Mutations in a minibinder against a SnoaL-like polyketide cyclase

The target is a SnoaL-like polyketide cyclase from Mucilaginibacter: MENKDFMLRWYNELWNQGDESIMDQMLHPQVKVYGLSPEPTVGIDAFKQFYKNFRNELTDIHITIDKNIAESDYVVSLCTATAKHKQSGKRVSFTGTSIAQLENGKIICGWNHFDFLTLNLQIGKITPEQLN

The starting minibinder has the sequence: HEEELSEEEIEEMAEEAVSEMAEEAEEEMRKLMKKAPKVVRRYLFNFDLNRFLKRFIEYAVELPEEQRSAFLKAMIKNHPDFEEEMEKVLKEFN

Folding the sequences together gives this model.
């Protein structure tokens, strides 16, 4: 399986379908994931806890992969996420980028940069006036 | 005249392009952070960083395959340093 097809499975099965067994199949036990939470997650159990917390805040998650490019052991992705913010009931849409490093068919490191500003504007936690 | 550029020349062009784009990103981030209200500074930082990485990816996808590969290798190689330098810009305004 090519690396970019591997990452398509990650987005579709874990995030779009909510199949948690994918984390055991696709994550290295010592995986490090940056940029999805204030502190990076270190290790597969920490990522599982992050994933559970994320799903408690955003429901109906759908990731569209706008660009997906493999280079060596890395996959670089440009994504659009849509979801429903559970607490406010509002639908949200925001973009992000990811760099995933693969080792022996598993994700060992990820660097993520998602536009959580747009998310927080959409749910009203940040107002346009505050951006001045 | 595609064979006018050696593999070494393509690699050098890729490193220069990544470096120039990273320098532009740092300059824009510094301008943004200088005027960013403290309460939303981290959010504006993350927004602008996402926009730059999107720009890097969009540039890469339009390149011929050999040039695209060289650009992505340079971008990936320099990514940790790029993030570190951007975080330093943010810290200047804490």

All structures and binding effects described here are computed, and none has been measured.

The first variant, with alanine in place of Val40 and leucine in place of Phe47 in the binder's second helix, is predicted to bind about as well as the start. The smaller side chains give up packing against the target's Leu117, Ile126 and Gln130 at little apparent cost. The starting design remains the current lead.

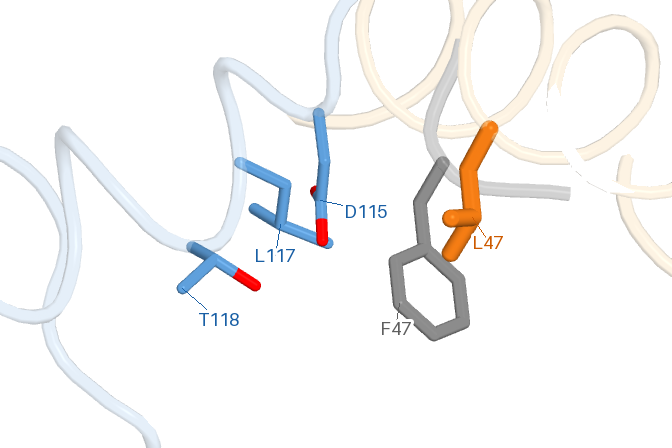
Leucine (orange) in place of Phe47 (gray), with target Asp115, Leu117 and Thr118 (blue). Throughout, dashed lines are the polar contacts of just the one model drawn; the text counts only contacts that most of the models share.

With asparagine in place of Leu53 and glutamate in place of Leu72, the modelled interface deteriorates sharply, and no reliable binding arrangement emerges. In the lead, Leu53 rests on target Thr97 and His113, while Leu72, in the third helix, meets target Ile69 and Glu71. Burying polar groups against these strands is probably costly.

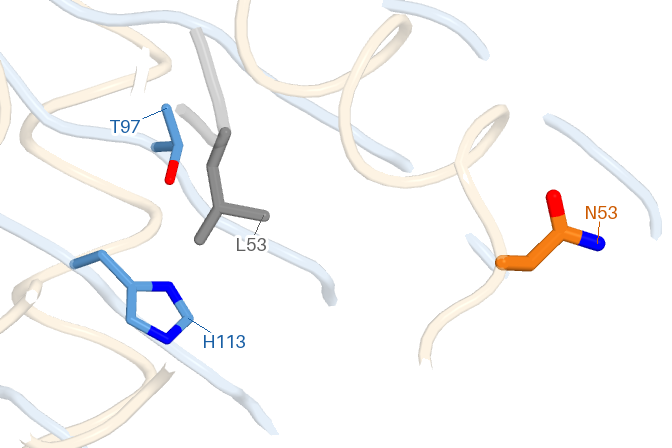
Asparagine in place of Leu53, overlaid on the earlier pose, with target Thr97 and His113.

A variant with leucine in place of Tyr43 and histidine in place of Asn50 is expected to be a stronger binder. Leu43 keeps target Leu117 and Ile126 and trades Asn120 for the hydrophobic Phe116. His50 retains the hydrogen bond to target Thr95, adds one to the His113 backbone, and extends its packing to Thr95, Gly96 and Asp115. Either mutation could account for the gain, and both pass into the new lead.

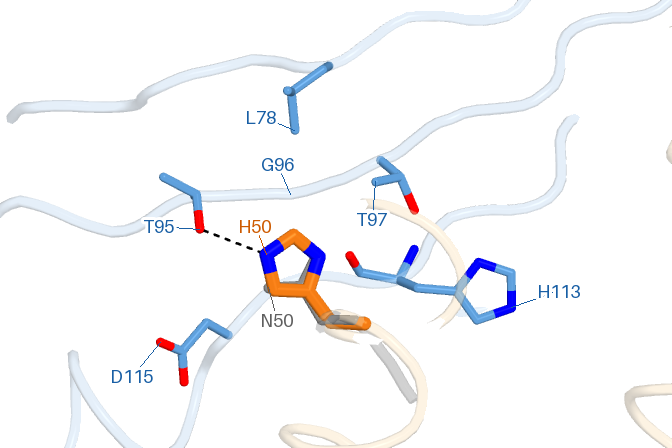
Histidine in place of Asn50, with target Thr95, Gly96, His113 and Asp115.

Serine in place of Lys38 and alanine in place of Leu49 give a design predicted to bind more weakly. Position 38 has no lasting target contact in either form, and Ala49 still meets target His113, so the contacts do not explain the loss.

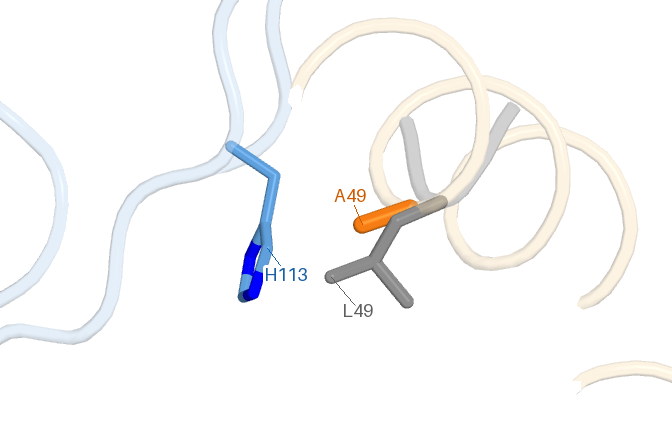
Alanine in place of Leu49, with target His113.

Glycine in place of Leu43 and asparagine in place of Ile76 leave predicted binding essentially unchanged, and the lead stays. Gly43 only grazes target Leu117, and Asn76 keeps target Tyr74 but loses Glu71 and Val76. The binder's Val40 and Leu44 now reach Leu117, which may compensate.

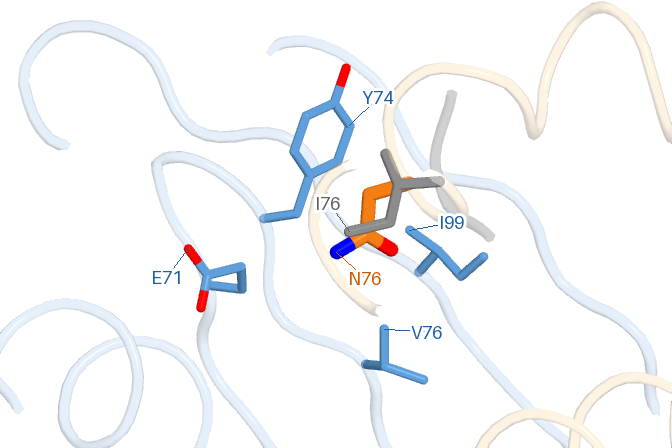
Asparagine in place of Ile76, with target Glu71, Tyr74, Val76 and Ile99.

With methionine in place of Leu43 and glutamate in place of Ile76, the design is expected to be a much weaker binder, and its placement becomes uncertain. Ile76 lies against target Glu71, so a carboxylate here may be repelled where neutral asparagine is tolerated, though the methionine's share cannot be separated.

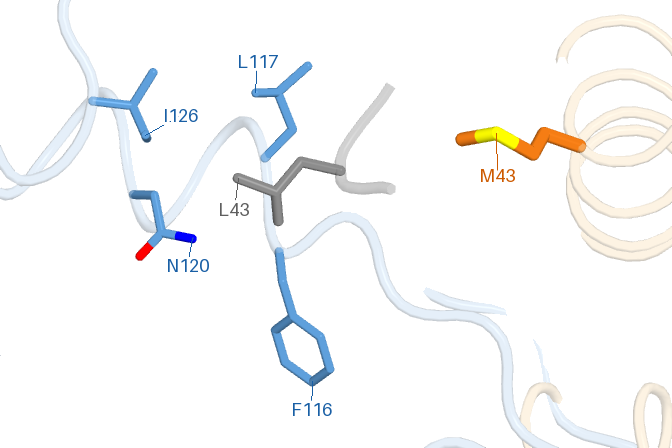
Methionine in place of Leu43, overlaid on the earlier pose, with target Phe116, Leu117, Asn120 and Ile126.

The modelled interface deteriorates greatly with leucine in place of Pro37 and isoleucine in place of Glu83. The proline, in the loop before the second helix, touches target Leu131 and Asn132, whereas leucine finds no lasting partner. Ile83 gains packing on target Trp111 but cannot keep the glutamate's hydrogen bond to His113. Either loss may matter.

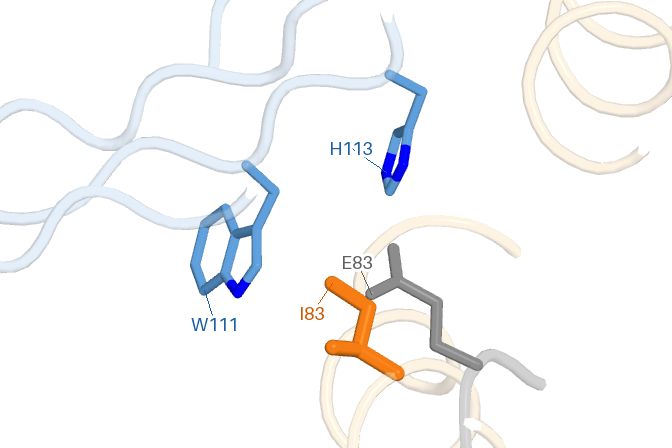
Isoleucine in place of Glu83, with target Trp111 and His113.

A variant carrying aspartate in place of Ser69 and glutamate in place of Lys73 is predicted to bind far more weakly, with no dependable model of the complex. In the lead, the serine hydrogen-bonds to target Glu71 and the lysine lies against it. Surrounding that carboxylate with further negative charge probably causes repulsion.

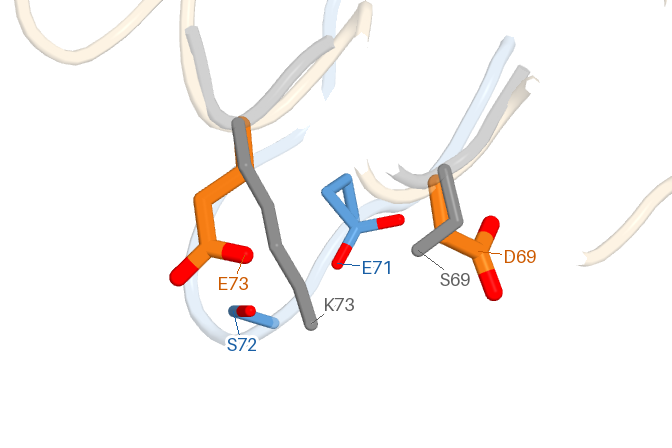
Aspartate in place of Ser69 and glutamate in place of Lys73, overlaid on the earlier pose, with target Glu71 and Ser72.

Aspartate in place of Pro37 and threonine in place of Lys73 are expected to make a weaker binder. Asp37 exchanges target Leu131 and Asn132 for Gln130, with which it forms a backbone hydrogen bond. The short, neutral Thr73 hardly reaches target Glu71, plausibly forfeiting a favorable charge pairing.

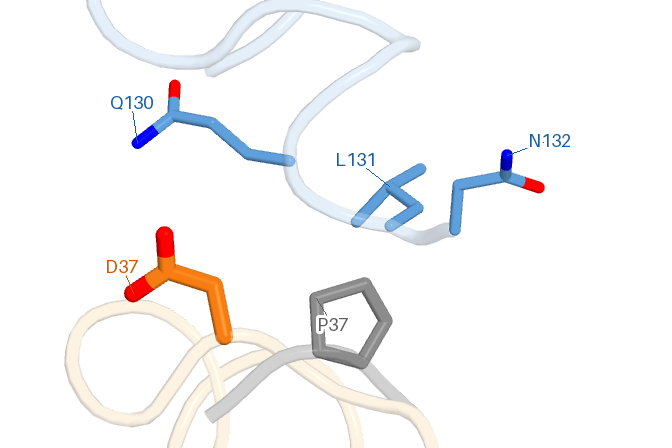
Aspartate in place of Pro37, with target Gln130, Leu131 and Asn132.

With lysine in place of His50 and glutamine in place of Arg68, predicted binding falls steeply and the binder cannot be placed reliably. Arg68 only brushes target Ile69, so suspicion falls on position 50, where a flexible, charged lysine is unlikely to reproduce the ring's fit between target Thr95 and His113.

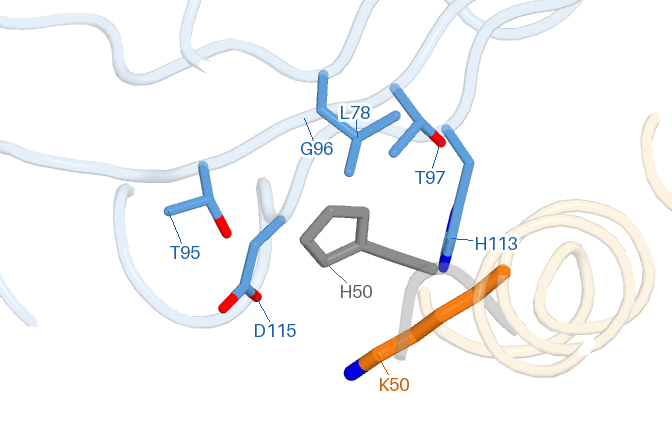
Lysine in place of His50, with target Thr95, Gly96, His113 and Asp115.

Arginine in place of Pro37 and methionine in place of Phe47 yield a design predicted to bind much more weakly. Its position is uncertain, leaving no new contacts to interpret. Losing the proline's rigidity, or the aromatic ring against target Asp115 and Leu117, could contribute, although the first variant tolerates leucine at 47.

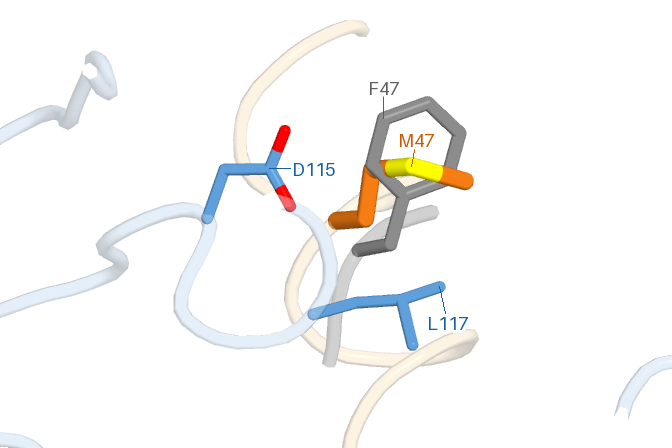
Methionine in place of Phe47, with target Asp115 and Leu117.

Given leucine in place of Pro37 and isoleucine in place of Ser69, the modelled interface deteriorates severely and has no well-defined arrangement. Isoleucine lacks the hydroxyl that bonds to target Glu71, and the proline beside target Leu131 is gone, so separate parts of the interface may loosen together.

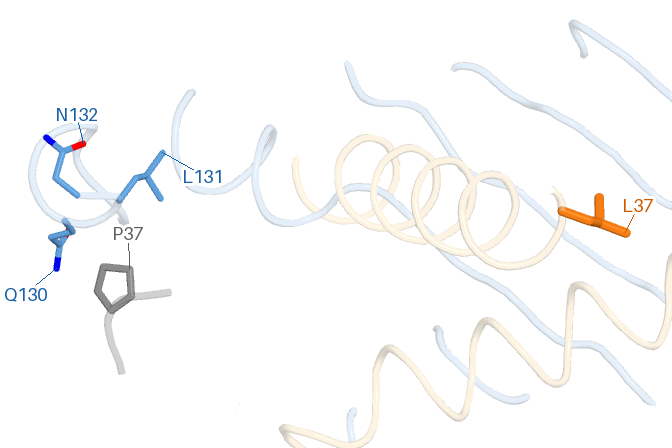
Leucine in place of Pro37, overlaid on the earlier pose, with target Gln130, Leu131 and Asn132.

The variant with aspartate in place of Pro37 and methionine in place of Leu43 is expected to be a far weaker binder. Asp37 again leaves target Leu131 and Asn132 for Gln130, Met43 trades target Phe116 for Asn120, and binder Ile76 loses target Val76. The proline's removal is a recurring suspect, but it is never tested alone.

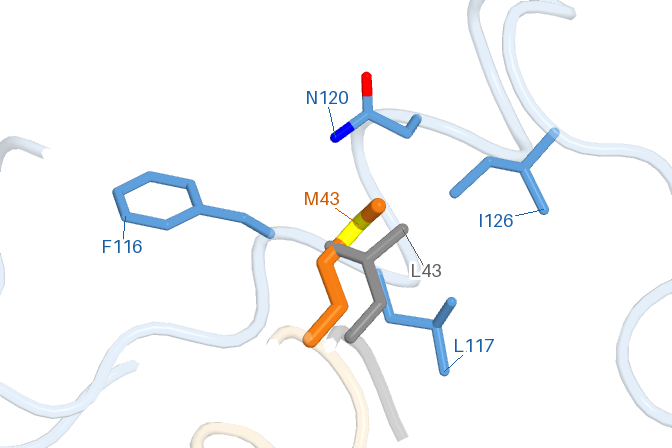
Methionine in place of Leu43, with target Phe116, Leu117, Asn120 and Ile126.

Proline in place of Phe47 and threonine in place of Val61 weaken predicted binding greatly, leaving no trustworthy complex. Proline probably distorts the second helix beside target Asp115 and Leu117, while threonine brings a hydroxyl to where valine meets target Lys67 and Ile69.

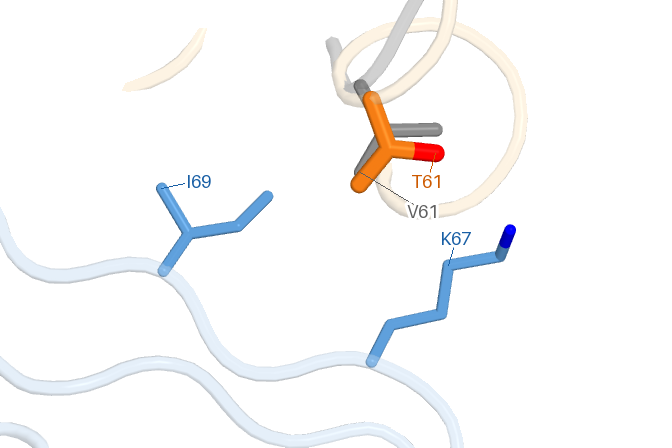
Threonine in place of Val61, with target Lys67 and Ile69.

With methionine in place of Leu43 and tyrosine in place of Leu72, the modelled interface improves. The long, flexible Met43 keeps target Phe116, Leu117 and Ile126 and adds Asn120. Tyr72 meets target Ile69 and Glu71 as leucine does, and its ring and hydroxyl may better suit that partly polar surface. Binder Asn46 also gains a hydrogen bond to target His113. Since Met43 appears in two variants with much weaker predicted binding, it cannot simply be given the credit. Both mutations enter the current lead.

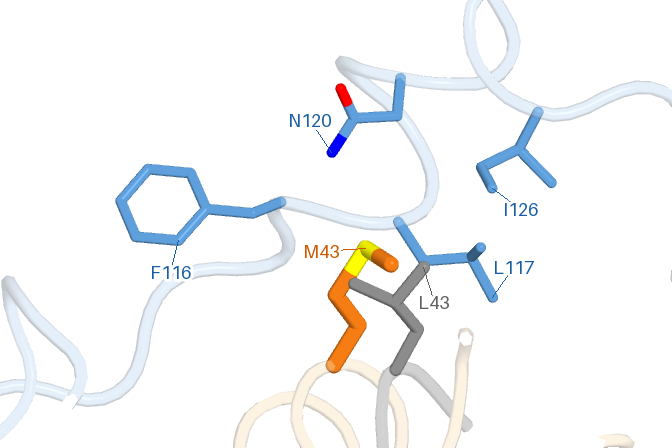
Methionine in place of Leu43, beside target Phe116, Leu117, Asn120 and Ile126.

A design with phenylalanine in place of Arg42 and lysine in place of Glu65 is predicted to bind far more weakly, and its placement is unresolved. Neither original residue touches the target consistently, so the contacts offer no explanation.

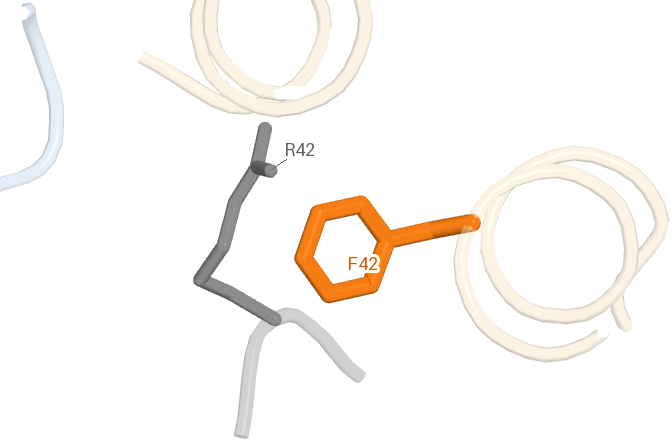
Phenylalanine in place of Arg42, overlaid on the earlier pose, with no target residue close enough to draw.

Valine in place of Tyr72 and leucine in place of Glu83 make little difference to predicted binding and are not retained. Val72 still meets target Ile69 and Glu71, and Leu83 adds target Trp111 to its contact with His113. Apparently neither the aromatic ring nor the acid is indispensable, which points toward Pro37 as the larger loss in the earlier Ile83 variant.

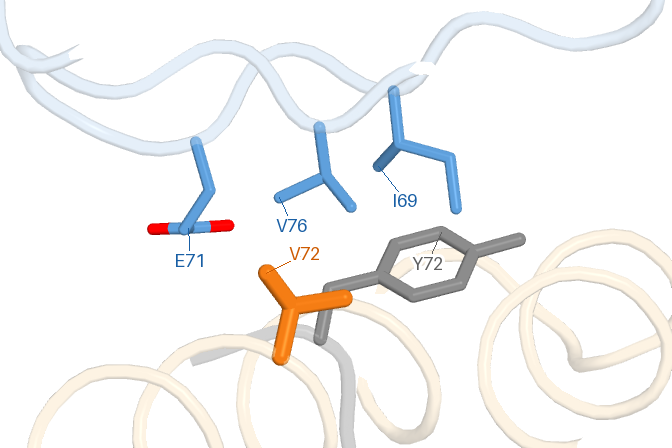
Valine in place of Tyr72, with target Ile69, Glu71 and Val76.

Lysine in place of Ser69 and aspartate in place of Lys73 are expected to produce a much weaker binder, for which no reliable orientation is found. The serine's hydrogen bond to target Glu71 is removed and an acid again occupies position 73. Moving the positive charge to 69 apparently does not compensate.

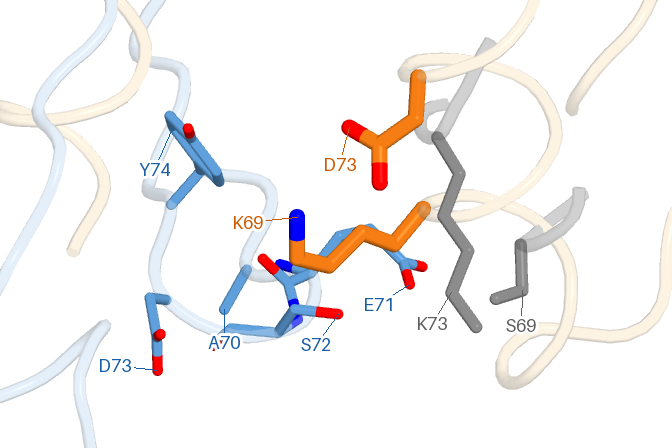
Lysine in place of Ser69 and aspartate in place of Lys73, overlaid on the earlier pose, with target Ala70 through Tyr74.

With phenylalanine in place of Arg42 and isoleucine in place of Val61, the design is predicted to bind more weakly. Phe42 reaches target Gly35, Ser37 and Pro38, and Ile61 makes fuller contact with target Lys67 than valine does, while binder Pro80 loses target Trp111. These contacts, mostly gains, do not readily explain the decline.

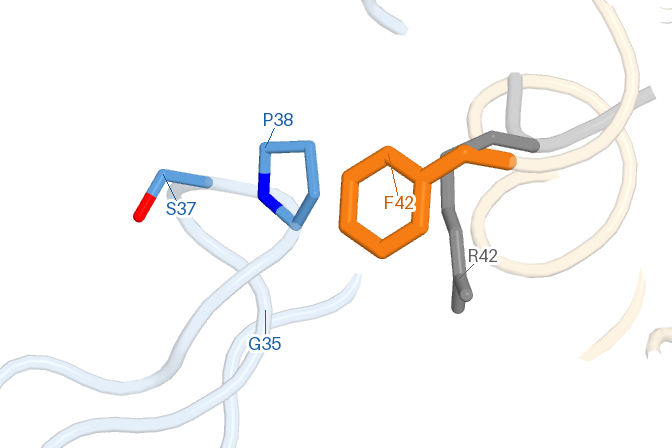
Phenylalanine in place of Arg42, with target Gly35, Ser37 and Pro38.

The best design overall has methionine in place of Tyr43, histidine in place of Asn50 and tyrosine in place of Leu72. It is predicted to bind far more tightly than the start, through a confidently modelled interface.

Its sequence is: HEEELSEEEIEEMAEEAVSEMAEEAEEEMRKLMKKAPKVVRRMLFNFDLHRFLKRFIEYAVELPEEQRSAFYKAMIKNHPDFEEEMEKVLKEFN

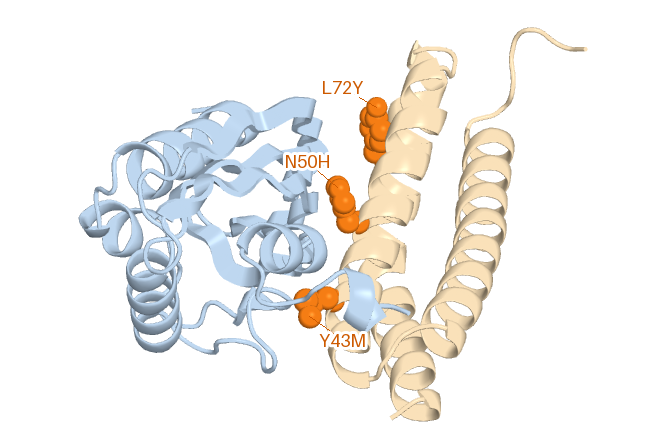
The final complex, with the target pale blue, the binder pale orange and the mutated side chains as orange spheres.

The predictions favor a binder that lays two helices across the target's strands and reaches the helical patch around target Leu117. Because mutations come in pairs, the preference at any single position is an inference. At the center, the favored design has His50 hydrogen-bonded to target Thr95 and Thr97, with nonpolar Leu53 beside it. Binder Val40, Met43 and Leu44 give the helical patch a hydrophobic cover, although smaller residues at 40 and 43 can be tolerated. Pro37 appears worth keeping, as every variant lacking it is predicted to bind more weakly.

Around target Glu71, the predictions favor a small hydrogen-bond donor at binder position 69, lysine at 73, an aromatic or aliphatic side chain at 72 and an uncharged one at 76. They disfavor acids at any of these positions, lysine at 50, a polar residue at 53 and proline within the second helix.